The binder covers a patch of a TlpA family protein disulfide reductase from Bacillales where several loops meet the start of a helix. A tryptophan and a proline lie in the middle, with polar and charged residues around the rim. The binder is a 68-residue miniprotein, and each design below mutates the best version so far, called the baseline. All the structures and binding effects come from computation rather than experiment.

Target sequence: MTACGSNTNDKTSKYGFEKTDIQGETIGLSEEKPTLIYFMAAWCPTCVGGEKVFAELHKQYGDKVQLITVDIDPSVDTKEQLKKFQQKYGGNWPHVIDENQEMAKKFQVKQLEEVSLINLKGEQVFRGVNPSLEELQEALANEGVTR

Starting binder sequence: GRVFSRRERRYFRALKRFFRRKYRRTGKLRFLHLARFMRLLEFGELDQVPDDFDYDEHFEFMERNFLQ

A model of the two together, with the target as the first chain:
């Protein structure tokens, strides 16, 4: 059976990527659980809301979903600024500076506060701007993930 | 929440216009979002801003980094 034989995190795949987070850990799409990605900037005041929604998802879902926060304004935000943002508003999940804008381009990010959900097949099954906790819970449920 | 004076709201309106001009000139998303935030402050629409948000820290950062 080769229906799930392709490597969904291959850099040549549509949404596959490999990045080093601000703690020095290598991250990319998970082969075991869906990935929720929050595109933001640490300097952006209205981005705090989405980070807090991710903090609540982290509390509710634990290891059932991979969360990643991505800062897409690297010319302004440093690792230290994103670390401070994480410590104040977020939690213990990967935070990444998109140094070469690779992720913003690959995910076709058009504005801050976008969230993408990528399933185990490497497909984007949700995309929204500043989605509510309830919208993200529904998106996860549609992929068979419950709290 | 935080309540801004009439003088402060006039300042936010001026910054909103400044950042809109910067966005038109540069195309950079940061200026679009800064203008949107100034509009929220101008009109007191603060429900999207966390209660623990440090406005003074943000204004200091903004003035240092974005008003050139």
């Amino acid at each position: 059976m080769t229906a799930c034989g392709s490597n969904t995190n291959d850099k040549t795949s549509k949404y596959g990527f490999e990045k080093t987070d601000i703690q020095g850990e290598t991250i990319g799409l998970s082969e075991e659980k869906p990935t929720l990605i929050y595109f933001m900037a640490a300097w952006c005041p209205t981005c705090v809301g989405g980070e807090k929604v991710f903090a609540e998802l982290h509390k509710q879902y634990g290891d059932k979903v991979q969360l990643i926060t991505v800062d897409i304004d690297p010319s302004v935000d440093t690792k230290e600024q994103l670390k401070k943002f994480q410590q104040k508003y977020g939690g213990n999940w990967p935070h990444v500076i998109d140094e070469n804008q690779e992720m913003a381009k690959k995910f076709q990010v058009k504005q801050l506060e976008e969230v993408s959900l990528i399933n185990l097949k490497g497909e984007q099954v949700f995309r929204g701007v500043n989605p509510s906790l309830e919208e993200l819970q529904e998106a996860l449920a549609n992929e068979g993930v419950t709290r | 929440g935080r309540v801004f004076s009439r003088r402060e709201r006039r300042y936010f309106r001026a910054l909103k216009r400044f950042f809109r001009r910067k966005y038109r000139r540069t195309g950079k998303l940061r200026f679009l979002h800064l203008a949107r935030f100034m509009r929220l402050l101008e009109f007191g629409e603060l429900d999207q801003v966390p209660d623990d948000f440090d406005y003074d820290e943000h204004f200091e950062f903004m003035e240092r980094n974005f008003l050139q």

The first design makes the mutation F37Q in the binder's second helix, where the phenylalanine rests against target P45. Computed binding goes down sharply. The variant cannot be placed on the target with confidence, so its contacts are unknown, but a flexible, polar amide is probably a poor substitute for an aromatic ring lying against proline.

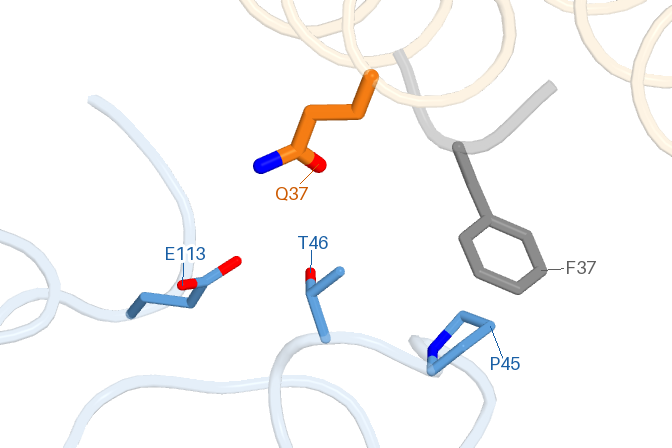
F37Q overlaid on the baseline pose near target P45, T46 and E113, with the old side chain in gray, the new one in orange and target residues in blue. In every panel, a dashed line is a polar contact in that particular model; only those that persist from model to model count as bonds in the text.

Next, H33I and E57D come together. H33, in helix 2, touches target L112 and hydrogen bonds to its backbone, while E57, in helix 3, forms a salt bridge with target K84. The pair is predicted to be damaging. Isoleucine contacts target W43 and L112 but has no side-chain group for hydrogen bonding, and the shorter aspartate hardly reaches K84. Either lost polar interaction could be responsible.

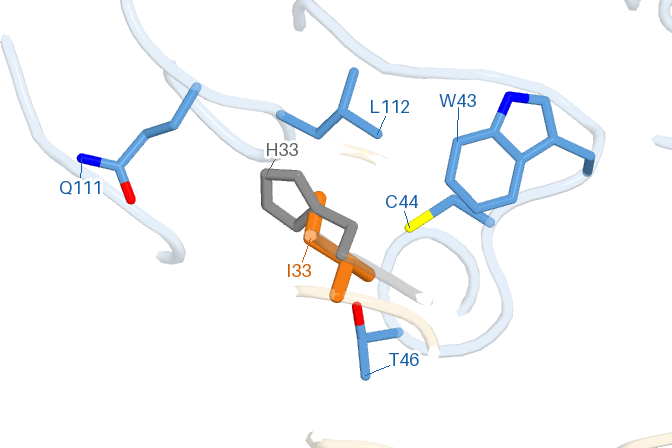
H33I among target W43, C44, T46, Q111 and L112.

H58V changes a helix 3 histidine that leans on target P45. This mutation is predicted to destabilize the complex. Valine only grazes target W43 and P45, which suggests that a short, branched side chain cannot span the distance the ring did, even though it is more hydrophobic.

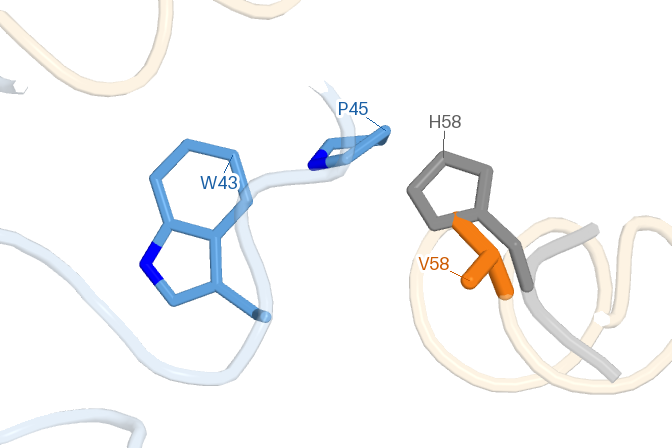
H58V beside target W43 and P45.

In the loop before helix 3, P50E replaces a proline that sits against target V48 and K52. Computed binding goes up, and E50 joins the baseline. The glutamate keeps both contacts, adds target G49 and forms a salt bridge with K52; elsewhere, binder H33 now touches target Q111. Glutamate likely suits this spot because its carbon stem can lie against the valine while its charged tip pairs with the lysine.

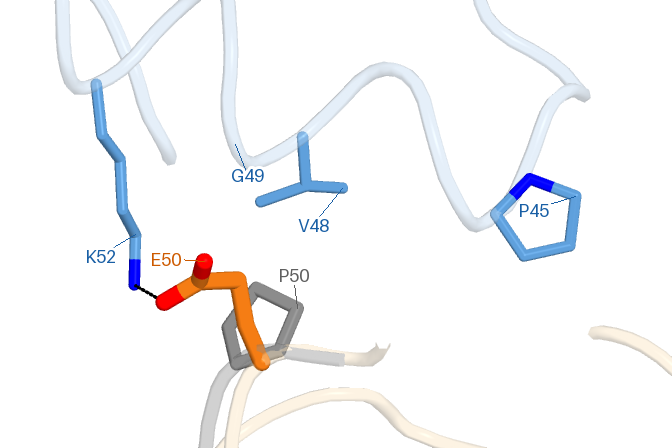
P50E with target P45, V48, G49 and K52.

The following design combines R30Q with E57A, which removes the binder's partner for target K84. R30, in helix 2, lies against target W43 and V76, makes a salt bridge with D73 and hydrogen bonds to S75. The combination is predicted to be damaging. Glutamine still touches W43 and hydrogen bonds to D73 and S75, but it has no charge, and A57 makes no lasting contact. The bridge from binder D52 to target K52 also disappears, so the cost may be spread over several lost charge pairs.

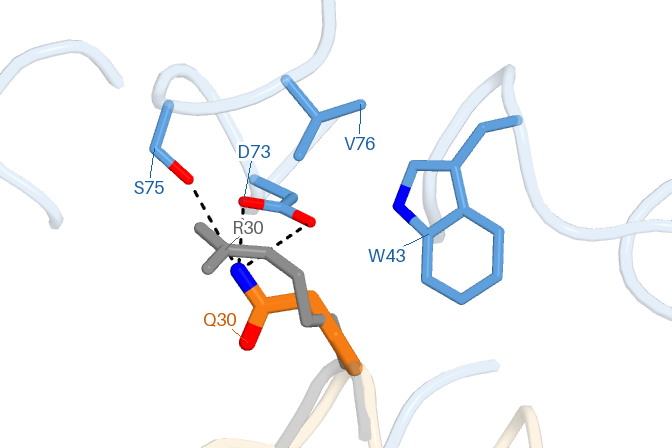
R30Q facing target W43, D73, S75 and V76.

R36V swaps out a helix 2 arginine that hydrogen bonds to target Q111. Here computed binding goes down. Valine has no steady hold on the target, and nearby contacts shift: binder H33 trades its Q111 contact and L112 backbone bond for target W43 and C44, while binder R30 leaves target V76. The long, polar arginine may help set how this helix sits.

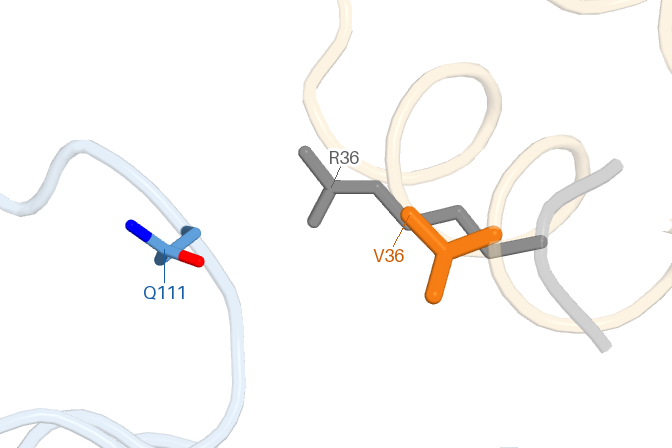
R36V next to target Q111.

Two phenylalanines arrive with R17F and H58F. R17, in helix 1, has no regular contact with the target, whereas H58 rests on target P45. The pair is predicted to be advantageous, and both mutations enter the baseline. F17 stays out of the interface, and F58 takes over the contact with P45. A more hydrophobic ring against the proline is a plausible explanation, though this design cannot separate the two effects.

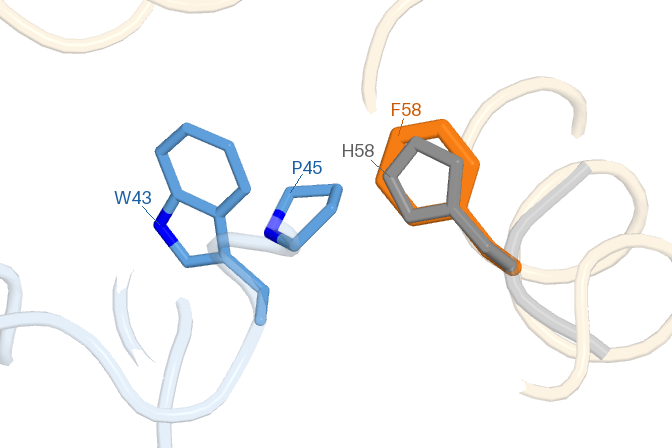
H58F alongside target W43 and P45.

R30Y and E50Q alter the arginine that engages target W43, D73, S75 and V76 and the glutamate that meets target V48 and K52. Together they are predicted to destabilize the complex severely. Tyrosine retains only W43, Q50 turns up against target Y89, and binder D52 pairs with target K88. Neither new residue can form its predecessor's salt bridge, and the binder's loop appears to settle elsewhere.

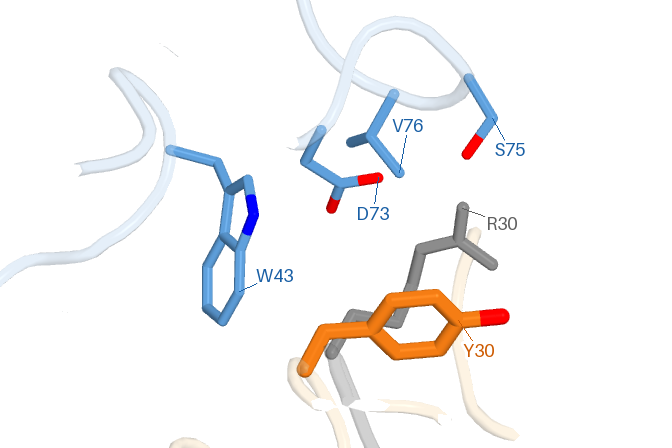
R30Y near target W43, D73, S75 and V76.

Near the binder's C-terminus, F66L changes a loop residue that covers target W43 and V76. The mutation is predicted to be tolerated, with binding about the same, so the baseline keeps F66. Leucine touches the same residues, suggesting that a suitably shaped hydrophobic side chain can do this job without being aromatic.

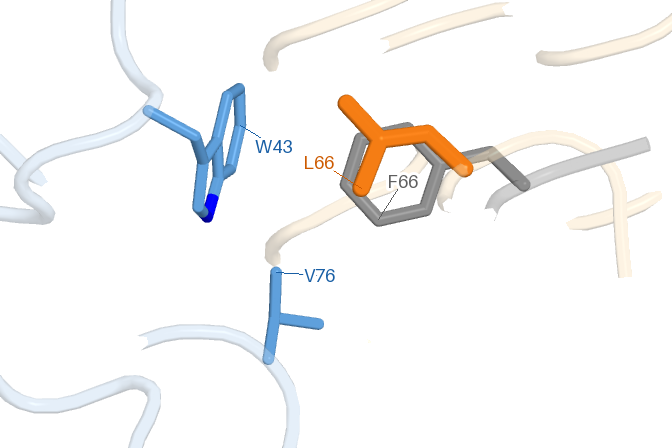
F66L with target W43 and V76.

R30E reverses the charge opposite target D73, and its companion F53L replaces a loop phenylalanine lying on target P45. Computed binding falls steeply. Leucine still touches P45 and glutamate still touches target W43, while binder D52 pairs with target K88. However, E30 puts a negative charge close to D73. Repulsion in place of a salt bridge is the likeliest problem, although losing the ring at 53 may contribute.

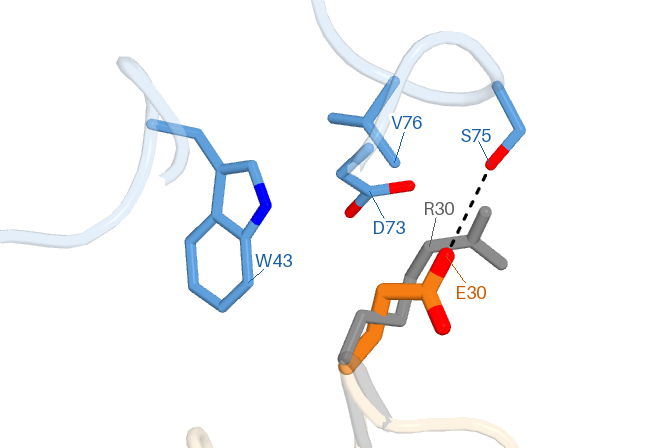
R30E among target W43, D73, S75 and V76.

F58G removes an entire side chain from its place against target P45. The change is predicted to be highly damaging. Glycine makes no sustained contact with the target and presumably leaves a gap over the proline. Its flexible backbone may also loosen helix 3.

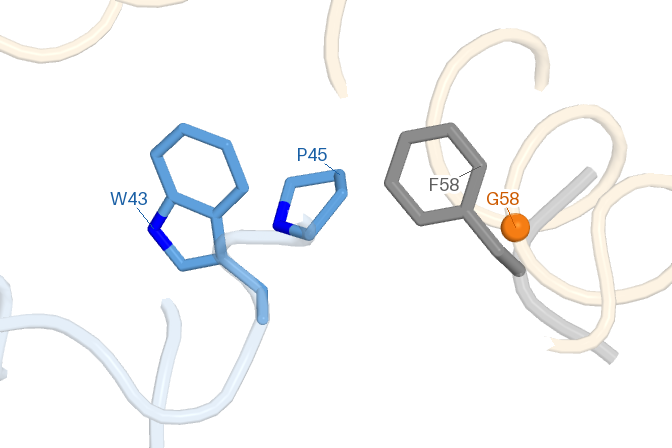
F58G opposite target W43 and P45.

One turn along that helix, F61S replaces a ring that contacts target W43, V76 and Q81. This is predicted to destabilize the complex. Serine holds on to none of those neighbors, probably because it is too small and polar to cover the hydrophobic surface of the tryptophan and valine.

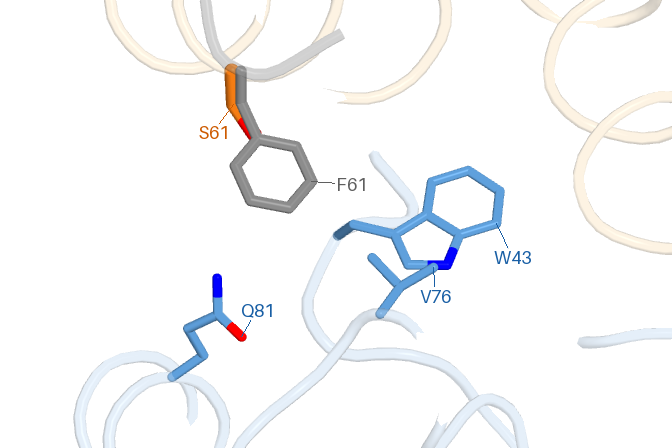
F61S near target W43, V76 and Q81.

Another design pairs R30L, at the salt bridge to target D73, with F66W, at the contact with target W43 and V76. Computed binding goes down by a wide margin. Leucine touches W43, D73 and V76 but offers neither charge nor hydrogen bonds, and W66 keeps only V76. Among other shifts, binder F58 comes off target P45 and binder F61 comes off W43. The missing polar anchor, the bulkier ring or both may unseat helix 3.

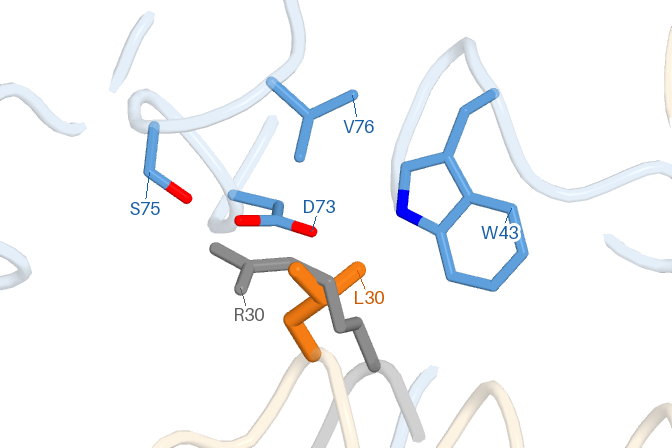
R30L beside target W43, D73, S75 and V76.

L34H and F66I both change residues that touch target W43, one from helix 2 and the other from the tail, where F66 also meets target V76. The pair is predicted to be strongly damaging. No reliable binding arrangement emerges, so there are no contacts to explain the result. A polar histidine might fit badly in this hydrophobic cluster, or isoleucine's branching might be awkward at 66.

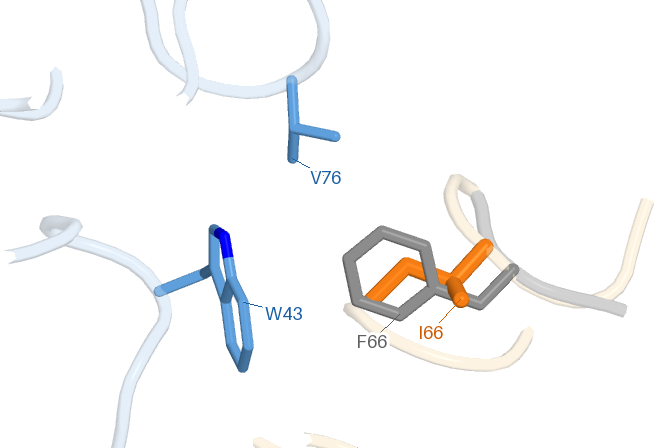
F66I shown with target W43 and V76.

R30N shortens and neutralizes the arginine facing target D73, while D52W replaces a loop aspartate that paired with target K52 in the starting design. A large destabilization of the complex is predicted. Asparagine contacts only target W43, and the new tryptophan lies against target K88 and Y89. That packing apparently cannot make up for the lost polar interactions, though each mutation's share is unknown.

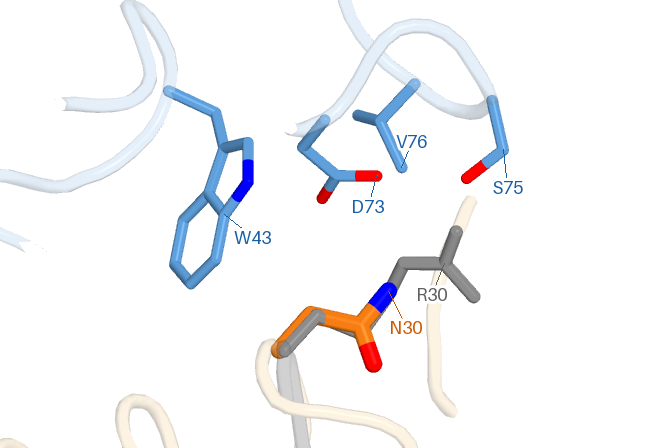
R30N with target W43, D73, S75 and V76.

K28L changes a loop lysine just before helix 2 that has no consistent contact with the target. The mutation is predicted to stabilize the complex and becomes part of the baseline. Leucine makes no consistent contact either, so the interface does not explain the gain. An indirect effect on the binder's own shape or charge is possible.

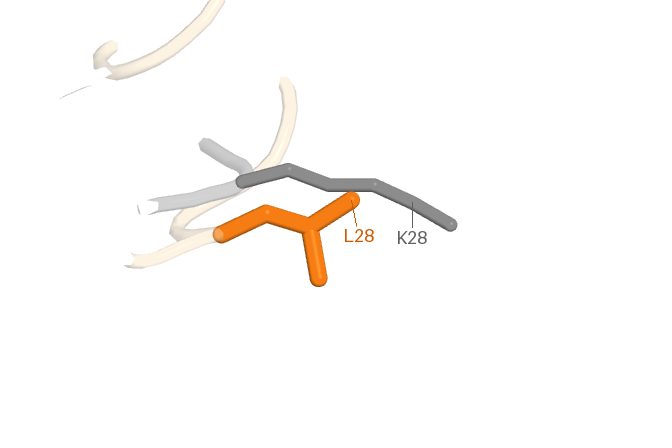
K28L on the binder, with no target residue close enough to draw.

F58V puts valine in place of the ring that now rests on both target W43 and P45. Computed binding drops substantially. The valine merely brushes those residues, and binder Q48 loses touch with target T46, although binder D52 pairs with target K52. As when it replaced histidine, valine seems too short to fill this space.

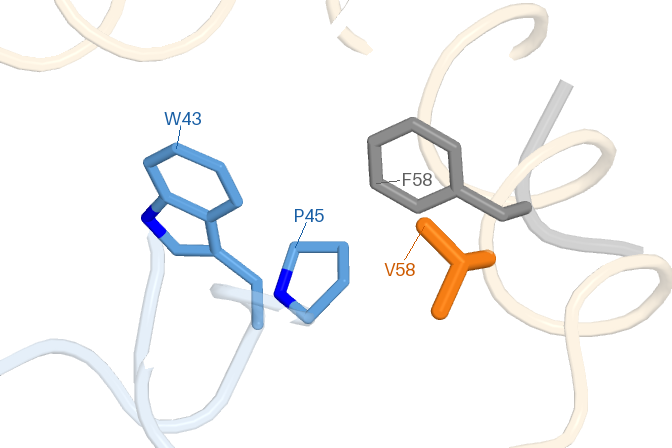
F58V next to target W43 and P45.

At the start of helix 2, L29K replaces a leucine nestled against target V109 and K110. The mutation is predicted to be damaging. Lysine only skims K110, and other changes include the loss of the hydrogen bond from binder R36 to target Q111. Giving up hydrophobic contact and bringing a positive charge toward a target lysine probably both count against it.

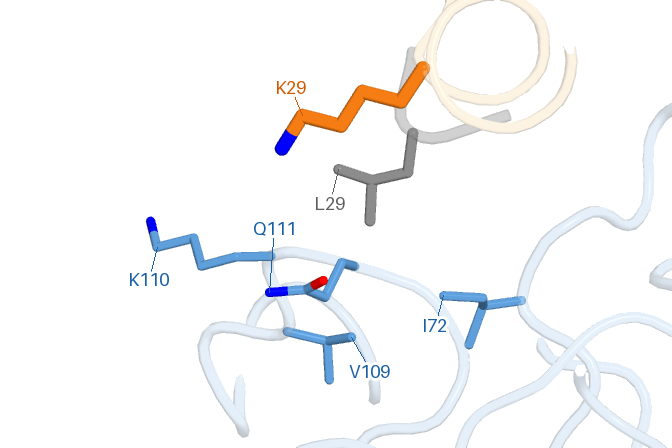
L29K among target I72, V109, K110 and Q111.

The best design overall carries R17F, K28L, P50E and H58F. Its computed binding is far better than that of the starting binder, and its interface is predicted with confidence.

Final binder sequence: GRVFSRRERRYFRALKFFFRRKYRRTGLLRFLHLARFMRLLEFGELDQVEDDFDYDEFFEFMERNFLQ

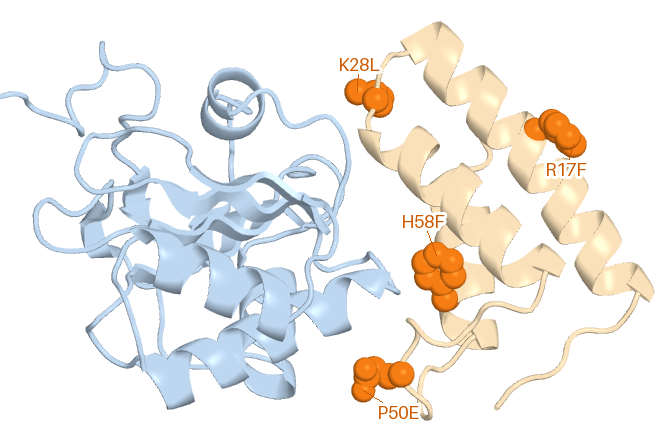
The final complex, with the target in pale blue, the binder in pale orange and the side chains from R17F, K28L, P50E and H58F as orange spheres.

Against this target, the predictions favor a hydrophobic cover over W43, P45 and V76. Binder F37, F53 and F58 surround the proline, while L34, F58, F61 and F66 meet the tryptophan. Large rings are preferred to the smaller or polar residues tried at 37, 58 and 61, whereas leucine serves about as well at 66. Binder position 29 prefers leucine to lysine against target V109 and K110.

Around that center, the predictions favor long polar side chains matched to their partners: binder R30 with target D73 and S75, binder E50 with target K52, and binder R36 with target Q111. Binder H33 adds both packing and a hydrogen bond, which goes to target T46 in the final design. Every design that replaces R30 loses computed binding, though each also carries a second mutation. Away from the interface, L28 helps for reasons that remain unclear, and F17 is never tested alone. The changes to avoid are shrinking the central rings, putting polar groups against the hydrophobic patch, and neutralizing or reversing the charges that complement the target's rim.